# Mutating a nanobody against an LprI family lysozyme inhibitor

The target is a protein of the lysozyme inhibitor LprI family from Pseudomonadota, or possibly one domain of it. The binding site is a helical surface where a hydrophobic patch lies among charged side chains. None of these binders has been made or assayed, so all structures and binding effects are predictions.

Target sequence: MKRLLWLLLMASSSSMALDCNNATTTLDMNECAAQEQQVVEARLNEVYRNVMKHLEGNEDHYPEVRAKLLEGQRAWIKFREADCEAQYILHQDGTMRNLVHIGCMQSHAEQRIKSLQAFIGSD

Starting nanobody: EVKLVESGGGLVQPGGSLRLSCAASGSIFSLRDIGWYRQTPGKQRDLVADIFSSGFLLYGDSVKGRFTISRDNTKNTVYLQMNSLKPEDTAVYYCYGETRSNKEYWGQGTQVTVSS

Here is the predicted structure of the unmutated complex.
Amino acid sequence: MKRLLWLLLMASSSSMALDCNNATTTLDMNECAAQEQQVVEARLNEVYRNVMKHLEGNEDHYPEVRAKLLEGQRAWIKFREADCEAQYILHQDGTMRNLVHIGCMQSHAEQRIKSLQAFIGSD
Amino acid sequence: EVKLVESGGGLVQPGGSLRLSCAASGSIFSLRDIGWYRQTPGKQRDLVADIFSSGFLLYGDSVKGRFTISRDNTKNTVYLQMNSLKPEDTAVYYCYGETRSNKEYWGQGTQVTVSS
């Protein structure tokens, strides 16, 4: 009976959080890539908001620029989704198909961040 | 195959708040995006807010900073929190969703009236 109390105390050791510096399984690599994608997506959203806020200035043409940028952002999101779905389907028989899709989504987001930042100014 | 049902509209004073709900009867995962449009008589429907499956958020120019869209995937429900309401926010608010094949779904609309 006293040894059963020791086993219950040791059952409280939690499964540790995913270690992305040492991910070695496909499952762990997919989770690490998904976490990084969430970070990049949040940055994309922040950059878009900052550009739209910059375009709230008093220039007479800024309302039309904002309207077209909103339209362009919606179209770009649809483009990225279709493009990355095509990449996923192309690799659907491979073990790395989820990483291909995640990488595609992230690459598009990084490129879009750069093009959006051009609205604020040069270089 | 998806039905969208709005609720939470009503009469509110300027500066007040309302929360709209849109319940989806089908799988929300079949939608690329779901959100809100509004329409005043004689005008086109205007984008209010849109949330994409990726988590990306878009807001119409006249409502940003005052309105917040959110999603509860476990309830297949999208919310619109409307703060600092103005008379110009008076409109019929439609829940809207679009599939990856560009099929559009619209709710019946809910009236929001902002008047002193």

Residues are numbered sequentially along each chain, without an antibody scheme. Initially, the binder's CDR2 residues F52, F56 and L58 cover a patch that includes target L44, Y48, L70 and I77. Binder D33 and D50 form salt bridges with target R74, while E98 and R100 in CDR3 pair with target K78 and E81, respectively.

## 1. D33→T, S54→T, G55→A

With D33→T in CDR1 and S54→T and G55→A in CDR2, predicted binding is much weaker than for the starting design. Originally, D33 pairs with target R74, S54 hydrogen-bonds to target E41, and G55 grazes target N45. The mutant cannot be placed reliably, and no single mutation can be blamed.

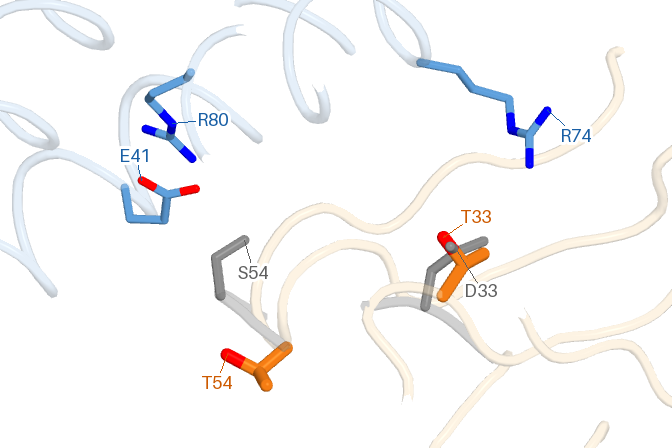
S54→T and D33→T are laid onto the earlier pose near target E41, R74 and R80, with old side chains gray, new ones orange and target residues blue. Only one of the repeated predictions is pictured each time, with dashes for its possible hydrogen bonds; the description keeps to bonds found in a majority of the models.

## 2. G55→R

G55→R alone makes the nanobody far less likely to bind, by the model. The glycine only brushes target N45, and no dependable pose emerges with arginine. The loop may need glycine's flexibility or small size.

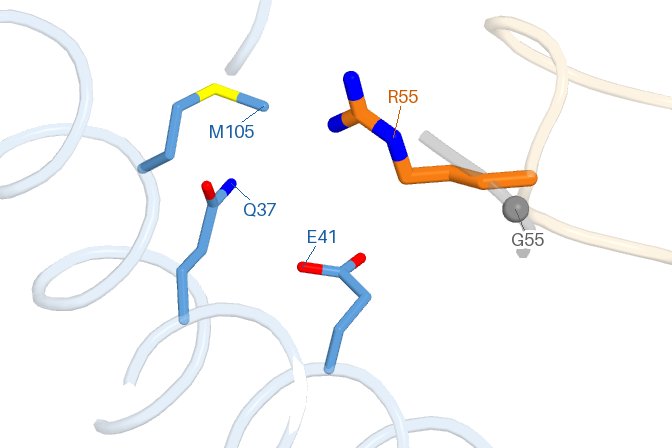
G55→R is shown with target Q37, E41 and M105.

## 3. S54→N, L57→M, L58→N

The modelled interaction gets much weaker when CDR2 carries S54→N, L57→M and L58→N. The original L58 rests against target Y48, L70, Q73 and R74, whereas L57 makes little contact. A polar amide may suit the leucine's partly hydrophobic surroundings poorly, but its effect is not isolated and the new contacts are uncertain.

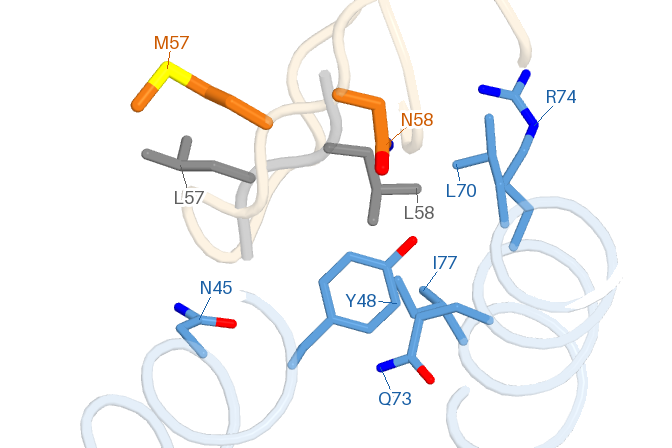
L58→N and L57→M appear with target N45, Y48, L70, Q73, R74 and I77.

## 4. F56→H

F56→H leaves predicted binding about the same. Phenylalanine lies against target L44, N45, Y48, Q73 and I77. Histidine gives up Y48 and Q73 but hydrogen-bonds to target E41, N45 and R80, while binder S54 loses its bond to E41. The gains and losses appear to cancel, and the mutation is not kept.

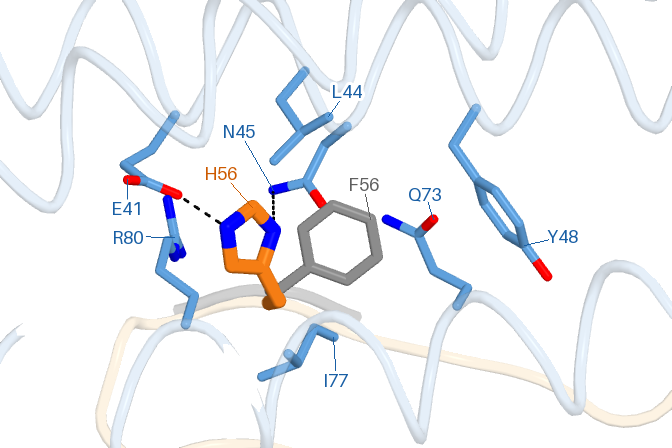
F56→H is drawn among target E41, L44, N45, Y48, Q73, I77 and R80.

## 5. F52→D, F56→W, L58→I

A mutant combining F52→D, F56→W and L58→I is much less likely to bind, by the model. All three CDR2 side chains on the hydrophobic patch change together, and no convincing complex results. One plausible cost is placing a charge where F52 covers target I77.

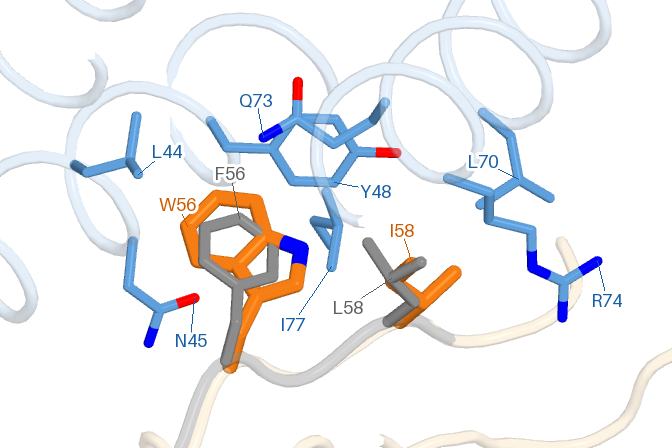
F56→W and L58→I are shown with target residues including L44, Y48, L70 and I77.

## 6. S54→W

After S54→W, predicted binding is far weaker. The serine hydroxyl that bonds to target E41 is gone, and the binder has no well-defined position. The large, rigid indole is probably hard to accommodate here.

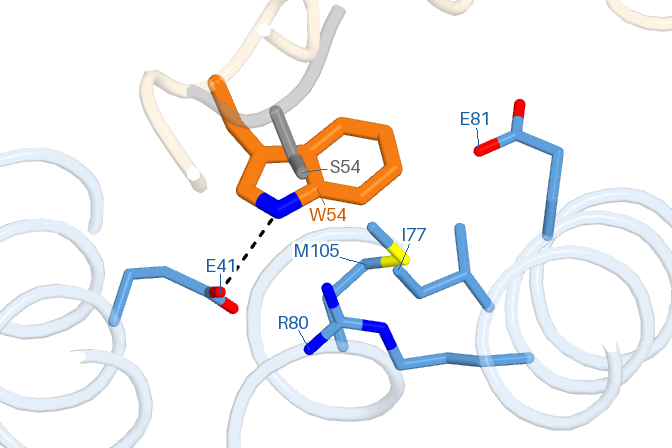
S54→W appears with target E41, I77, R80, E81 and M105.

## 7. D50→F, S54→T, L57→F

Together, D50→F, S54→T and L57→F make the modelled interaction much weaker. Phenylalanine cannot reproduce the salt bridge from D50 to target R74, and threonine may disturb the bond to target E41. Without a trustworthy pose, either explanation remains tentative.

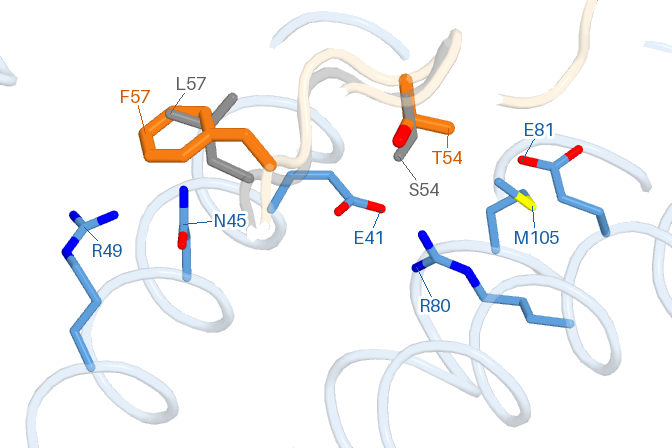
S54→T and L57→F are drawn with target residues including E41, N45, R49 and R80.

## 8. S53→N

The S53→N mutant is about as likely to bind as the starting design, by the model. This CDR2 serine only skims target E81, and asparagine makes no lasting contact, which suggests a peripheral position. Neighbouring S54 loses its bond to target E41 at no evident cost. The mutation is not carried forward.

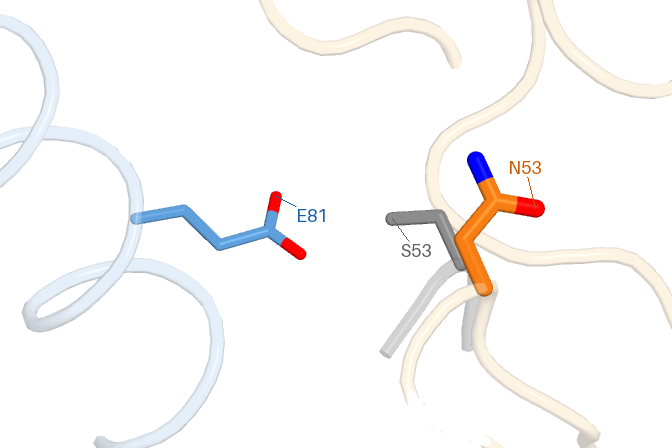
S53→N is shown with target E81.

## 9. L57→I, Y96→S, E98→R

Predicted binding is far weaker with L57→I in CDR2 plus Y96→S and E98→R in CDR3. L57 and Y96 scarcely reach the target, but E98 pairs with target K78. Reversing that charge could turn attraction into repulsion, although the mutant's placement is too uncertain to show this.

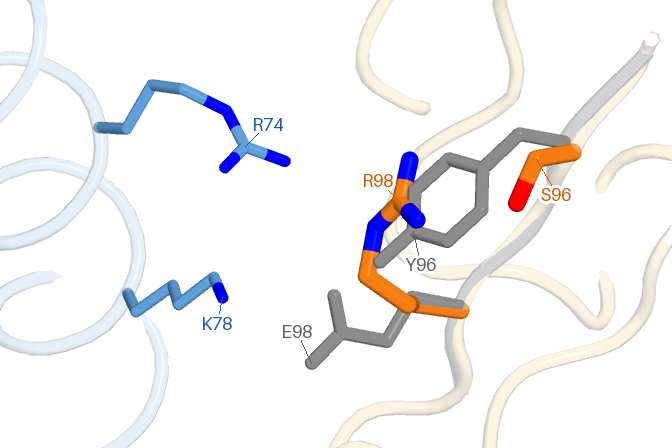
E98→R and Y96→S are laid onto the earlier pose beside target R74 and K78.

## 10. D50→T, Y96→V, E98→T

With D50→T, Y96→V and E98→T, the modelled interaction gets much weaker. The binder loses acidic partners for both target R74 and K78, which may explain why it finds no reliable pose. The starting nanobody remains the best design so far.

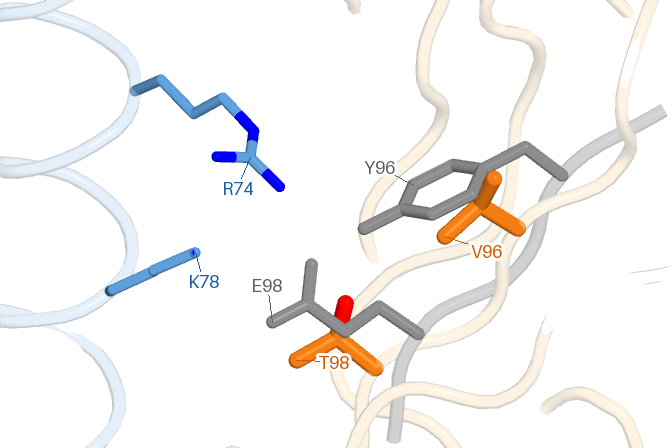
E98→T and Y96→V appear with target R74 and K78.

## 11. R32→W, F52→K, L57→Q

Combining R32→W, F52→K and L57→Q leaves the nanobody far less likely to bind, by the model. Beforehand, R32 in CDR1 lies against target K78 and E81, and F52 against target I77. Lysine may be a poor partner for that isoleucine, but the new contacts are unresolved and the other mutations may contribute.

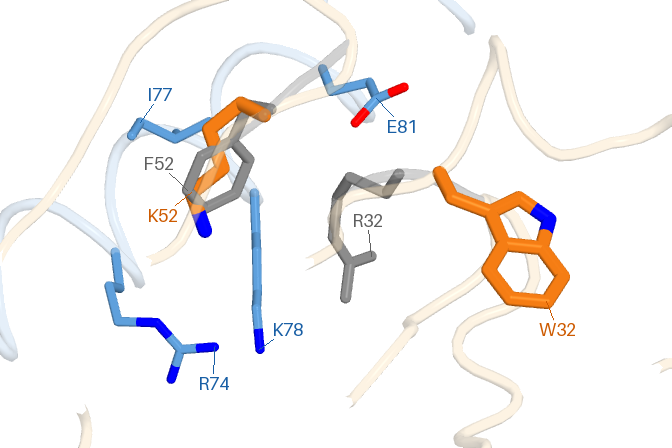
R32→W and F52→K are overlaid on the earlier pose with target R74, I77, K78 and E81.

## 12. R32→L

R32→L makes predicted binding much stronger, and this mutant becomes the best design so far. Arginine holds a positive charge near target K78, whereas leucine has no persistent target contact, so the gain probably reflects relief from repulsion.

Nearby charges also rearrange. Binder D33 switches its salt bridge from target R74 to K78, coming close to the like-charged target E81, and binder R100 gains a bridge to target E85. Framework D61 loses its packing against target R66.

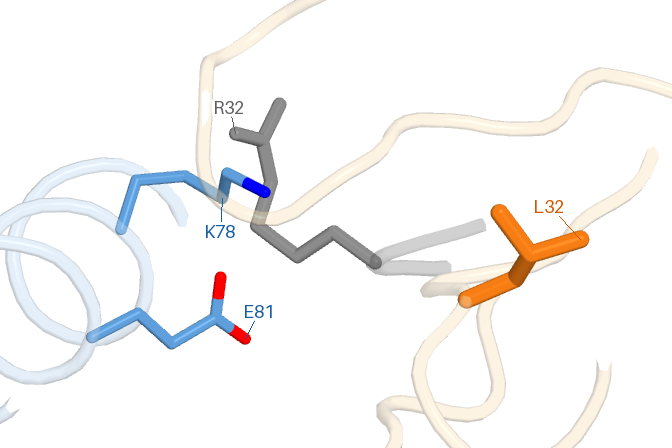
R32→L is drawn with target K78 and E81.

## 13. F56→Y

Adding F56→Y to the R32→L design weakens the modelled interaction. Tyrosine hydrogen-bonds to target E41 and N45 and still meets I77, but loses packing against L44, N45, Y48 and Q73. The binder shifts, breaking the S54 bond to target E41 and the L58 contact with target L70. New contacts, including a salt bridge from framework D46 to target R66, apparently do not compensate.

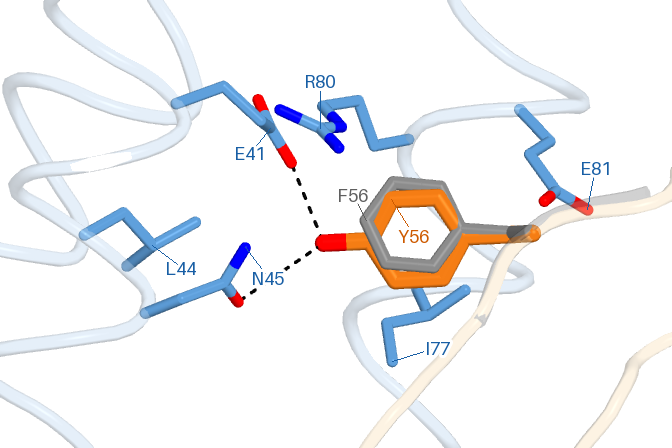
F56→Y is shown with the old binder laid onto the new pose, near target residues including E41, L44, N45 and I77.

## 14. L32→R, S54→N, T99→D

With L32→R, S54→N and T99→D, predicted binding is much weaker than for the best design so far. Arginine again sits near target K78, and binder D33 and R100 revert to their original partners. N54 bonds to target E41 but lacks the bond to target R80 that serine makes in the R32→L design, while D99 has no stable contact. Restored repulsion is a likely contributor, given mutant 12.

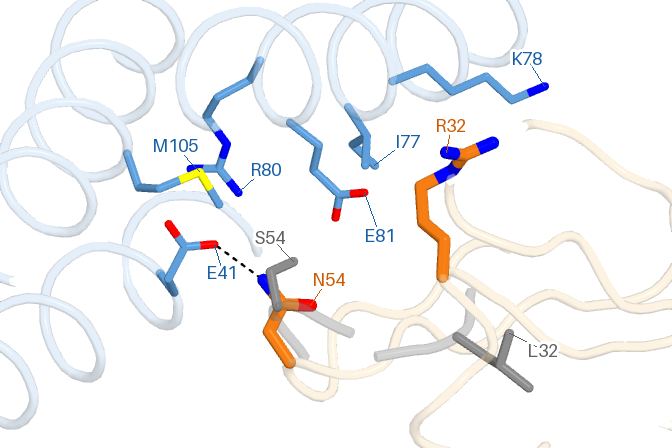
S54→N and L32→R appear with target residues including E41, K78, R80 and E81.

## 15. F52→Y, L58→V, T99→D

The modelled interaction gets stronger with F52→Y, L58→V and T99→D, and all three join R32→L in the best design so far. Tyrosine preserves the packing against target I77 and adds a hydrogen bond to target R74. The shorter valine keeps target L70 and R74 but no longer reaches Y48, Q73 or I77. T99 grazes target K78, whereas aspartate makes no consistent contact.

Elsewhere, framework L47 now meets target R74, and the backbone of binder L57 bonds to target N45. The added hydrogen bonds may account for the gain, though no mutation is tested alone.

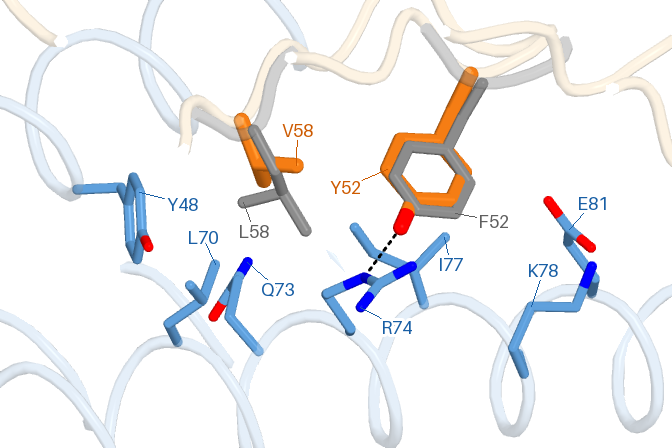
L58→V and F52→Y are drawn with target residues including Y48, L70, R74 and I77.

## 16. D33→S, S54→L, F56→M

Predicted binding is essentially unchanged by D33→S, S54→L and F56→M, so they are not kept. Methionine touches the same target residues as phenylalanine. S33 loses the salt bridge to target K78, and L54 rests against target E41 without serine's hydrogen bonds. The L57 backbone bond and the R100 bridge to target E85 also disappear. New packing, by binder L32 against target I77 and E81 and by V58 against target Y48, may offset these losses.

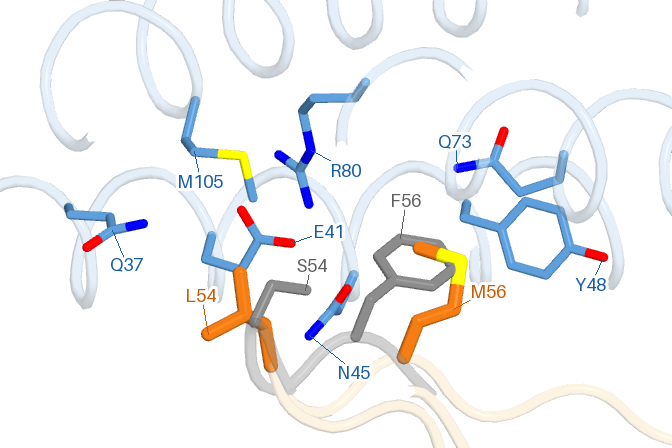
F56→M and S54→L are shown with target residues including E41, N45, Y48, Q73 and R80.

## The final design and what the target favors

The best design overall is mutant 15, carrying R32→L, F52→Y, L58→V and T99→D. Its predicted binding is much stronger than the starting nanobody's, with moderate confidence in the modelled interface.

Final sequence: EVKLVESGGGLVQPGGSLRLSCAASGSIFSLLDIGWYRQTPGKQRDLVADIYSSGFLVYGDSVKGRFTISRDNTKNTVYLQMNSLKPEDTAVYYCYGEDRSNKEYWGQGTQVTVSS

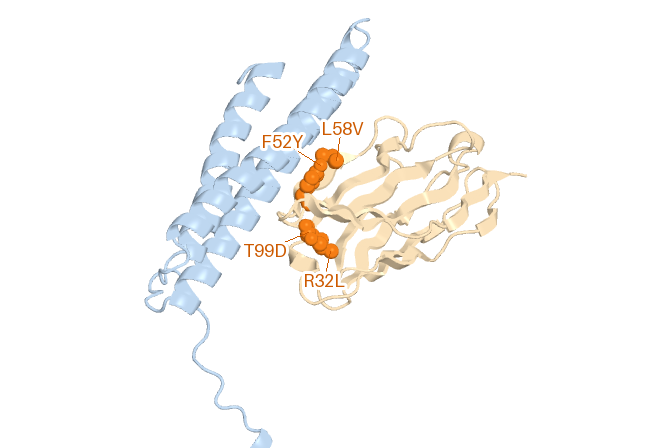
The final complex shows the target in pale blue and the binder in pale orange, with side chains that differ from the start as orange spheres.

The predictions favor a CDR2 that covers the target's hydrophobic patch, with an aromatic residue at binder position 52, phenylalanine at 56 and an aliphatic residue such as valine at 58. Position 56 also tolerates histidine and, in one combination, methionine, but tyrosine weakens predicted binding.

Around that patch, they favor complementary polar groups. Target R74 pairs with binder D50 and hydrogen-bonds to Y37 and Y52, and target K78 pairs with binder E98 and D33, although D33 appears replaceable. Binder D61, K64 and R100 meet target R66, E56 and E85, respectively.

The clearest predicted gain comes from replacing the positive charge at binder position 32, beside target K78, with neutral leucine. The predictions disfavor tryptophan at 54 and arginine at 55. On the less direct evidence of combined mutations, they also disfavor a charge at 52 and the loss of the acids at 50 and 98.